The target was a DUF4625 domain-containing protein from Saprospirales.

Target sequence: MKMLKYSSLLMLALSVMVFTGCDEEDDHDHDHDHNEITINILEPGADEVVADASDVHIHIEVEATDTNHDIDIVLHPDGDVDTKIIDQHMHDHDQKVVFEQDIDLSGYPAGTKFHLEVEACSDHDCEEKVFADVEFSIQ

Starting nanobody, numbered sequentially along the chain: EVQLVESGGGLVQPGGSLTLSCAASGFLFESFVMAWYRQAPGKKRELVAYISEYGITSYMKSVKGRFTISRDNAKNSVYLQMNSLRAEDTAVYYCAAQGENGTSAYWGQGTLVTVSS

Predicted starting complex, target first:
């Protein structure tokens, strides 16, 4: 199970604020729209059992309210993070970035589980990241 | 000096075939994921196919079943066999080697494939 990465910067900002009077001393951090990243793993579905291991469909869409930056996509077998079947790094500033590939996993035994992991930077320096993942298996 | 040199592009009729080759030098070829990208006029460069260091292959949907990527580590070469070519396959095709974290570390200069009557 992948935990969503929560920005501890908000927790740090709250812990630094002096409760008395902090709202009145607005530090002029921008209250404007932040770049919000949504990662959609459309295929394979969570816990899907893929019937045709020779033709596994990967369809990922990463949407930004402002712009995308760095996107990393990794596919590995369950329990083997060092075997990166997919290891793709994309640098793309569009608001919608699509990764769509069909992959042949028929060399793995039936029942093998895989993790598909996506990480997207919210800013140019990648100080904040959004994560998504699915697990699937093949027949 | 790292080099990726593509060859085999040309003019072909619809339904025809071409084999693209990419000869690599200057890095430990067998440790890299090798890929073919293409770029048609006015379009973004797109990933066509790749082959991992373990021999796992991936293809974009529109070419699956028509294109075959392969590698020969003894010759430091990667190939793209393109069959049943269509007009929409017209593009400059680029060989790439993916470094750590999936970053494309090295690129070839490209070879033009034109599919036209």
């Amino acid at each position: 199970m992948k935990m969503l990465k929560y920005s501890s910067l908000l927790m740090l900002a709250l812990s630094v604020m002096v409760f008395t009077g902090c709202d009145e001393e607005d530090d002029h951090d921008h209250d404007h729209d932040h770049n919000e990243i949504t990662i959609n793993i459309l295929e394979p579905g969570a816990d899907e059992v893929v019937a045709d291991a020779s033709d596994v469909h990967i369809h990922i869409e990463v949407e930004a309210t402002d712009t995308n930056h760095d996107i990393d996509i990794v596919l590995h077998p369950d329990g083997d993070v060092d075997t990166k079947i997919i290891d793709q790094h994309m640098h793309d500033h569009d608001q919608k970035v699509v990764f769509e590939q069909d992959i042949d996993l028929s060399g793995y035994p039936a029942g093998t589980k895989f993790h598909l992991e996506v990480e997207a930077c919210s800013d140019h320096d990648c100080e904040e990241k959004v994560f998504a993942d699915v697990e699937f298996s093949i027949q | 000096e790292v080099q990726l040199v593509e060859s085999g592009g040309g003019l072909v009729q619809p339904g025809g075939s071409l084999t693209l080759s990419c000869a690599a030098s200057g890095f430990l070829f067998e440790s890299f994921v090798m890929a073919w990208y293409r770029q048609a006029p006015g379009k973004k460069r797109e990933l066509v196919a790749y082959i991992s260091e373990y021999g796992i292959t991936s293809y974009m949907k529109s070419v699956k079943g028509r294109f075959t990527i392969s590698r020969d580590n003894a010759k430091n070469s990667v190939y793209l066999q393109m069959n049943s070519l269509r007009a929409e396959d017209t593009a400059v095709y680029y060989c790439a080697a993916q470094g750590e974290n999936g970053t494309s570390a090295y690129w070839g200069q490209g070879t033009l494939v034109t599919v036209s009557s």

All structures and binding outcomes described here were computed predictions, not measurements.

The first step made the replacement T103S in CDR3, and predicted binding was about the same. The binder's Thr103 had rested against target His89, whereas Ser103 only grazed it, and a salt bridge appeared between binder Lys61 and target Glu100. The threonine methyl group seemed to matter little. The starting design remained the reference, the best design so far and the basis for the next step.

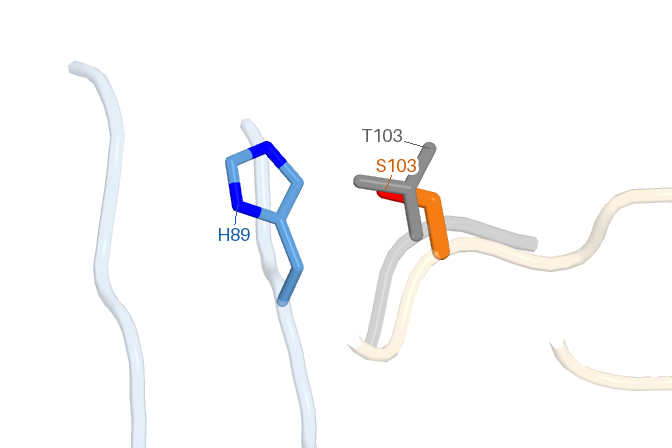
T103S beside target His89, with the old side chain in gray, the new one in orange and target residues in blue. Dashes in these pictures mark polar contacts in a single prediction; the description keeps to bonds found in a majority of the models.

With T57W in CDR2, the nanobody was predicted to bind worse. Its Thr57 had formed a backbone-to-backbone hydrogen bond with Asp104 on a target strand, and the variant could not be placed reliably. The large indole may have been hard to accommodate beside the paired backbones. Threonine was retained.

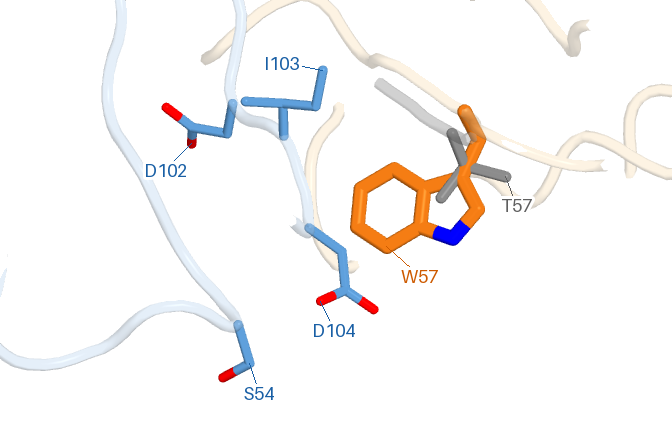
T57W with target Ser54, Asp102, Ile103 and Asp104.

The next step combined T57I with T103E, giving a design predicted to bind more tightly. Ile57 kept the backbone bond to target Asp104, and like threonine it is β-branched, a shape suited to an extended chain. Glu103 still lay against target His89 and added a hydrogen bond to it. Elsewhere, binder Lys44 packed against target Asp92 and binder Gln98 bonded to the backbone of target Asp87, while binder Tyr59 lost its backbone bond to target Gln101. Neither replacement could be credited alone, and both entered the new reference.

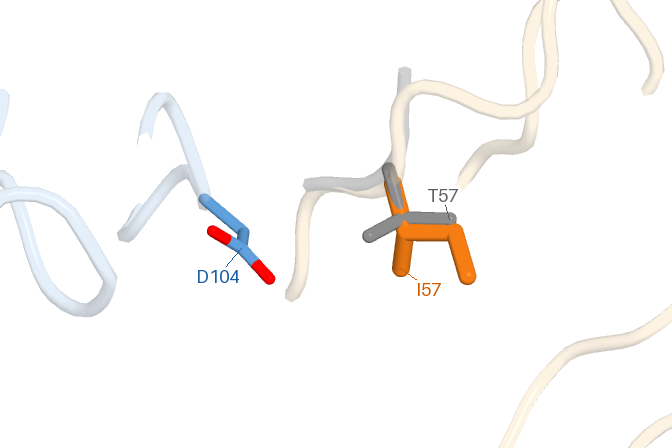
T57I next to target Asp104.

Pairing I57F with S58R in CDR2 gave a variant predicted to bind far more weakly, and it was dropped. In the reference, binder Ile57 had paired with target Asp104, while Ser58 had hydrogen-bonded to target Gln101 and the Asp102 backbone and touched Ile103. No dependable complex emerged for the variant. Arginine was probably too long for the serine's niche, although the aromatic ring at position 57 may also have interfered.

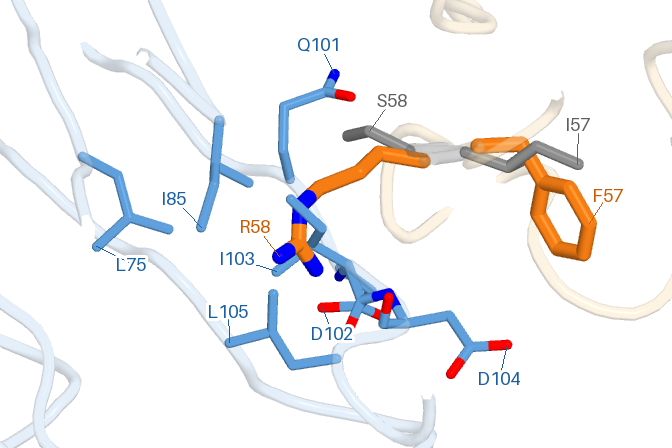
I57F and S58R overlaid on the reference pose, near target Ile85 and Gln101 to Leu105.

A design carrying I56L in CDR2 and G102Y in CDR3 was predicted to bind much worse and was set aside. The binder's Ile56 had made hydrophobic contact with target Ile85 and Ile103, and its Gly102 had bonded backbone to backbone with target His89. The variant's position was uncertain. Leucine could have altered the hydrophobic fit, or tyrosine could have held the backbones apart.

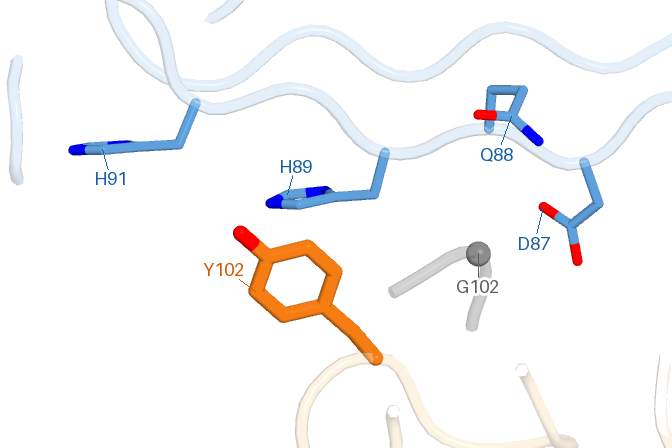
G102Y on the reference pose, with target Asp87, Gln88, His89 and His91.

When Y59K in CDR2 accompanied E100R in CDR3, predicted binding was far weaker, and the reference stood. Binder Tyr59 had shared a backbone hydrogen bond with target Asp102, and binder Glu100 had only brushed target Lys84 and Asp87. The variant had no well-defined binding mode, and the earlier contacts did not explain so large a loss.

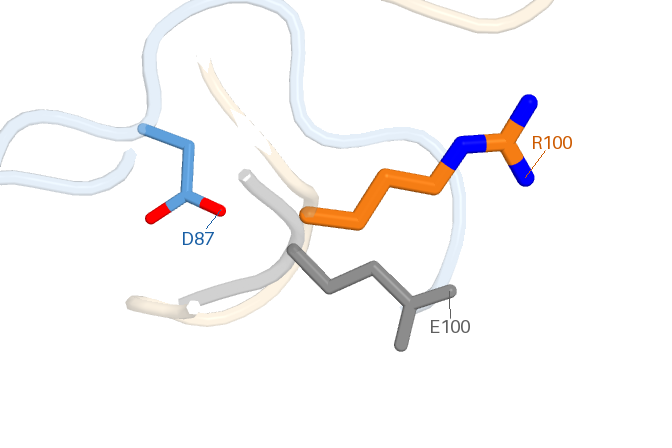
E100R superimposed on the reference pose beside target Asp87.

The following step introduced I56R and E103P, and the nanobody was predicted to bind far worse. Arginine put a charge where binder Ile56 had met target Ile85 and Ile103. Proline removed the side chain that had bonded to target His89 and would also constrain CDR3. Either could have contributed, but there was no trustworthy structure to inspect, and neither was kept.

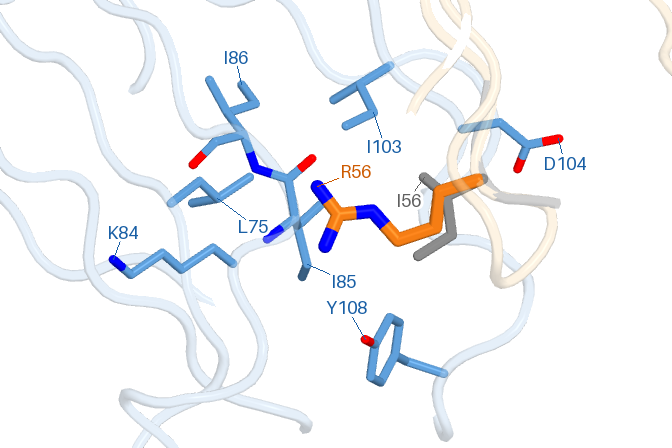
I56R on the reference pose, among target Ile85, Ile86, Ile103 and Tyr108.

With G102T alone, the design was predicted to bind much more weakly, so glycine stayed. The backbone bond between binder Gly102 and target His89 could not be confirmed in the poorly defined complex. Glycine allows close approach and unusual backbone angles, and a branched side chain may have prevented either.

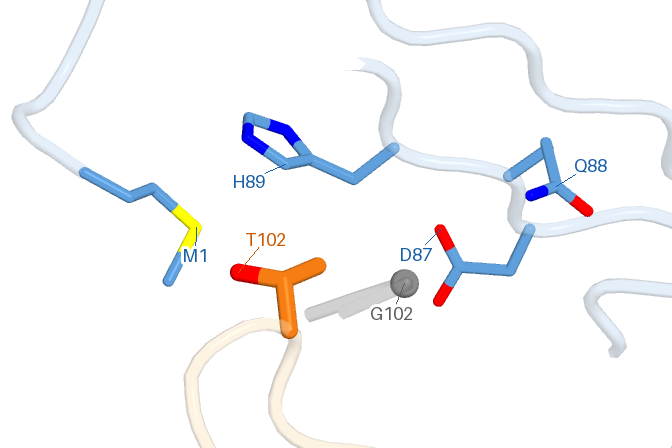
G102T with target Asp87, Gln88 and His89.

The replacement S52T in CDR2 produced a design predicted to bind far more tightly. Binder Ser52 had made no consistent contact with the target, and Thr52 made only a glancing one with target Ile85. Some packing was lost, between binder Lys44 and target Asp92, and from binder Ile56 and Ser58 to target Ile103. The contacts therefore did not explain the gain, although the added methyl group may have steadied CDR2. This design became the reference.

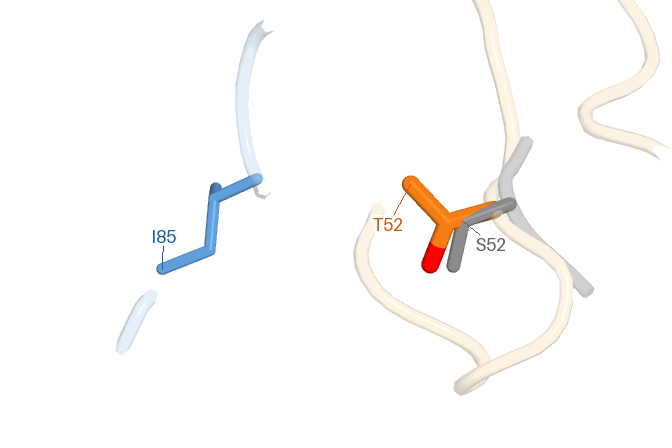
S52T beside target Ile85.

After Y59R, the nanobody was predicted to bind about as well as the reference. Arg59 preserved the backbone pairing with target Asp102, packed against that residue and bonded further to its backbone. It also formed a salt bridge with target Asp55 and a backbone bond to target Gln101. Binder Lys64 shifted its packing from target Asp102 to Asp55, and binder Glu103 regained a hydrogen bond to target His89. The richer network brought no clear benefit, perhaps because polar groups must shed water to pair, and Tyr59 was retained.

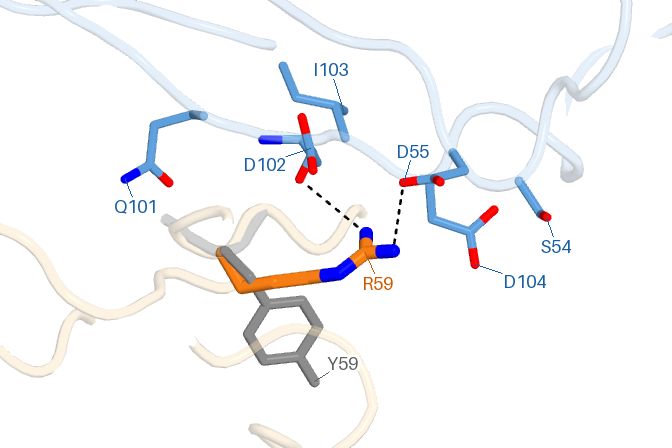
Y59R with target Ser54, Asp55 and Gln101 to Asp104.

Together, the CDR3 replacements Q98F and N101G gave a variant predicted to bind much worse, and neither was carried forward. Binder Gln98 had hydrogen-bonded to target Gln88 and the Asp87 backbone, while binder Asn101 had lightly touched target Asp72, Asp87 and His89. No convincing arrangement was found for the variant. Phenylalanine cannot supply glutamine's side-chain bonds, and glycine may have loosened the loop, but these effects were not separated.

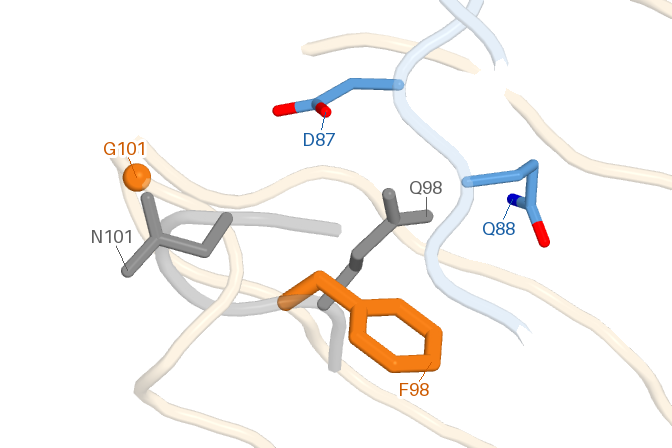
Q98F and N101G overlaid on the reference pose, with target Asp87 and Gln88.

A step combining Y54G and Y59N in CDR2 left the nanobody predicted to bind far more weakly. Glycine removed the binder ring that had leaned on target Thr83. Asparagine could in principle keep the backbone bond to target Asp102, but it favors extended structure less than tyrosine does. With the variant's placement unresolved, both explanations remained tentative, and the reference was unchanged.

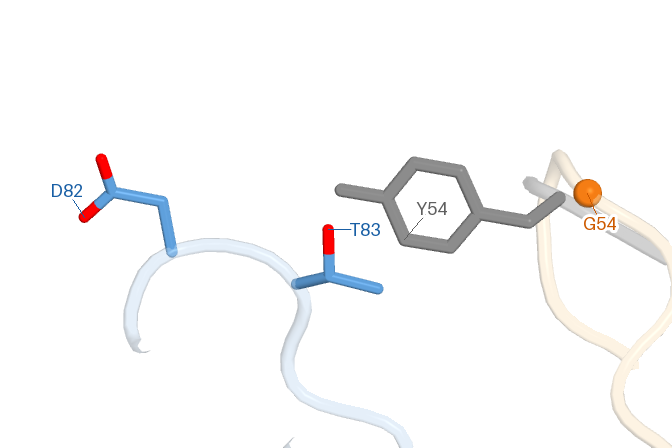
Y54G on the reference pose, near target Asp82 and Thr83.

The single replacement S58N yielded a design predicted to bind far worse. The binder's Ser58 had hydrogen-bonded to target Gln101, and no reliable contacts could be assigned to Asn58. Because asparagine is also polar, the loss suggested that serine's small size or hydroxyl geometry mattered. Serine was kept.

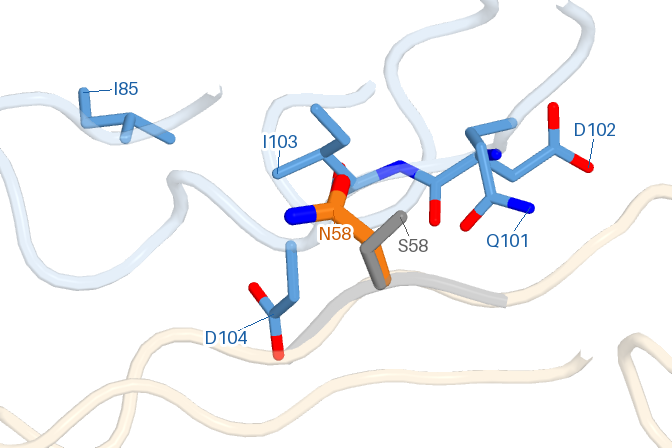
S58N superimposed on the reference pose, with target Ile85 and Gln101 to Asp104.

For S58Q with G102Q, binding was predicted to be much weaker, and the pair was discarded. Binder Ser58 had engaged target Gln101, and the backbone of binder Gly102 had bonded to target Asp87 and His89. The variant lacked a settled orientation. Crowding was plausible at both sites, since enlarging either residue alone had already been unfavorable.

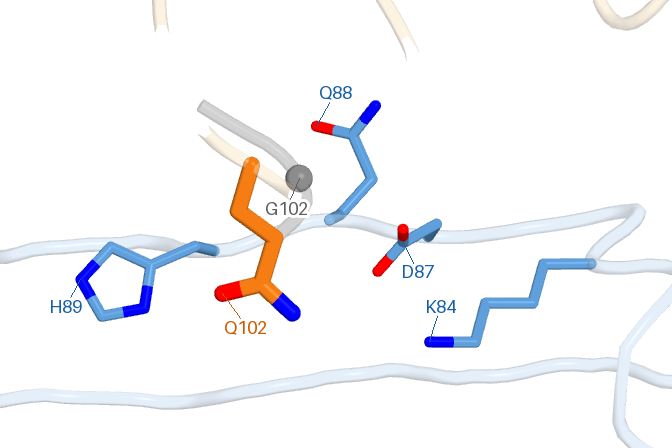
G102Q on the reference pose, with target Lys84, Asp87, Gln88 and His89.

Carrying I56R by itself, the nanobody was predicted to bind far more weakly. In the current reference, binder Ile56 lay against target Ile85 and Tyr108, a largely nonpolar surface that probably could not compensate a buried charge. Although the new contacts were uncertain, this step showed that arginine could cause a large loss without E103P. Isoleucine remained.

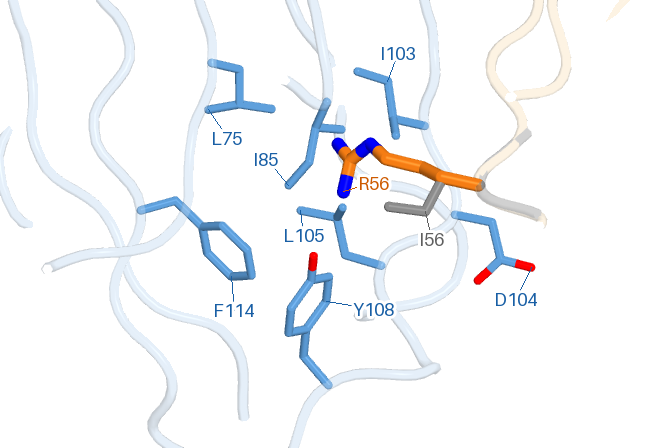
I56R overlaid on the reference pose, among target Leu75, Ile85, Ile103 and Tyr108.

The G102S variant was predicted to bind much worse and was not adopted. Binder Gly102 had made backbone bonds to target Asp87 and His89, whereas the serine variant could not be positioned with confidence. That even so small a side chain was unfavorable supported the inference that this site needed glycine's compactness or backbone freedom.

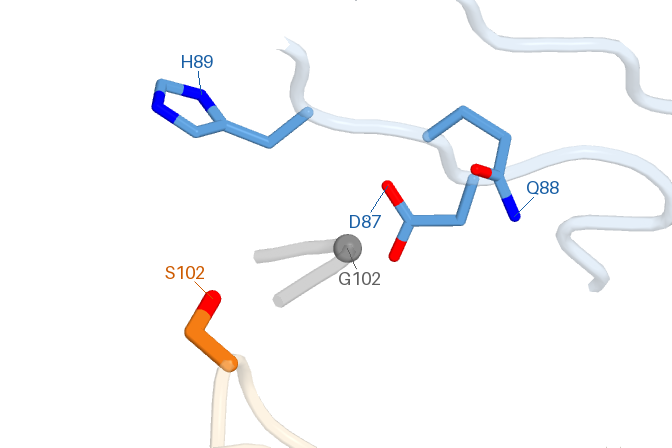
G102S on the reference pose, beside target Asp87, Gln88 and His89.

With Y50F and Y59L together in CDR2, the design was predicted to bind better. Binder Tyr50 had hydrogen-bonded to the backbone of target Ile85, while Phe50, lacking the hydroxyl, packed against target Ile85 and Ile86. Leu59 kept the backbone pairing with target Asp102. Binder Tyr37 gained a hydrogen bond to target Gln88, and binder Ile56 and Ser58 regained contact with target Ile103. A closer hydrophobic fit may have been responsible, though neither replacement was tested alone. Both were carried into the reference.

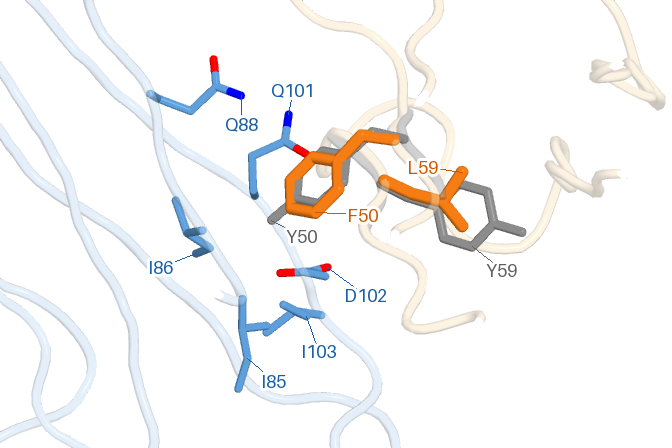
Y50F and Y59L with target Ile85, Ile86, Gln88 and Gln101 to Ile103.

The best design overall carried Y50F, S52T, T57I, Y59L and T103E. It was predicted to bind far more tightly than the starting nanobody, and its interface was modelled with confidence.

Final sequence: EVQLVESGGGLVQPGGSLTLSCAASGFLFESFVMAWYRQAPGKKRELVAFITEYGIISLMKSVKGRFTISRDNAKNSVYLQMNSLRAEDTAVYYCAAQGENGESAYWGQGTLVTVSS

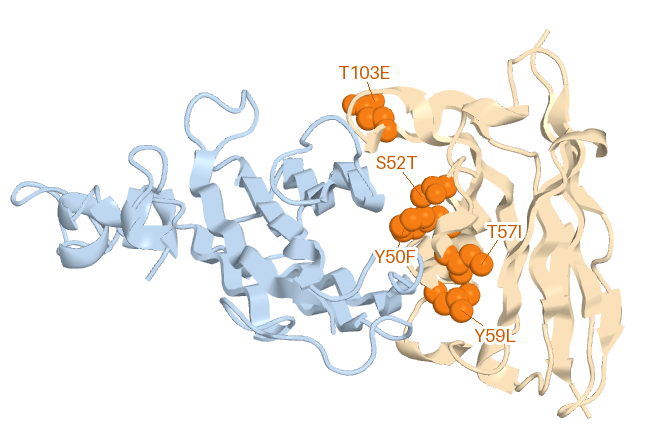
The whole final complex, with the target in pale blue, the binder in pale orange and side chains that differ from the start as orange spheres.

The predictions favored a binder that paired its backbone with the target's strands: binder positions 57 and 59 with target Asp104 and Asp102, and binder Gly102 with target His89. Nonpolar side chains suited the patch formed by target Ile85, Ile86, Ile103 and Tyr108, which binder Phe50 and Ile56 covered. Hydrogen bonds ran from binder Ser58 and the Leu47 backbone to target Gln101, and from binder Tyr37 and Gln98 to target Gln88. The framework's Lys44 formed salt bridges with target Asp92 and Asp94, and its Lys64 with target Asp55, although neither lysine was varied.

On the binder, the clearest predicted preferences were for threonine over serine at 52, isoleucine over arginine at 56, a small serine at 58 and glycine at 102. Phe50, Ile57, Leu59 and Glu103 were favored only as members of pairs, and added polar contacts at 59 gave no clear advantage. The predictions argued against a positive charge at 56, aromatic bulk at 57, larger residues at 58 and every side chain tried at 102.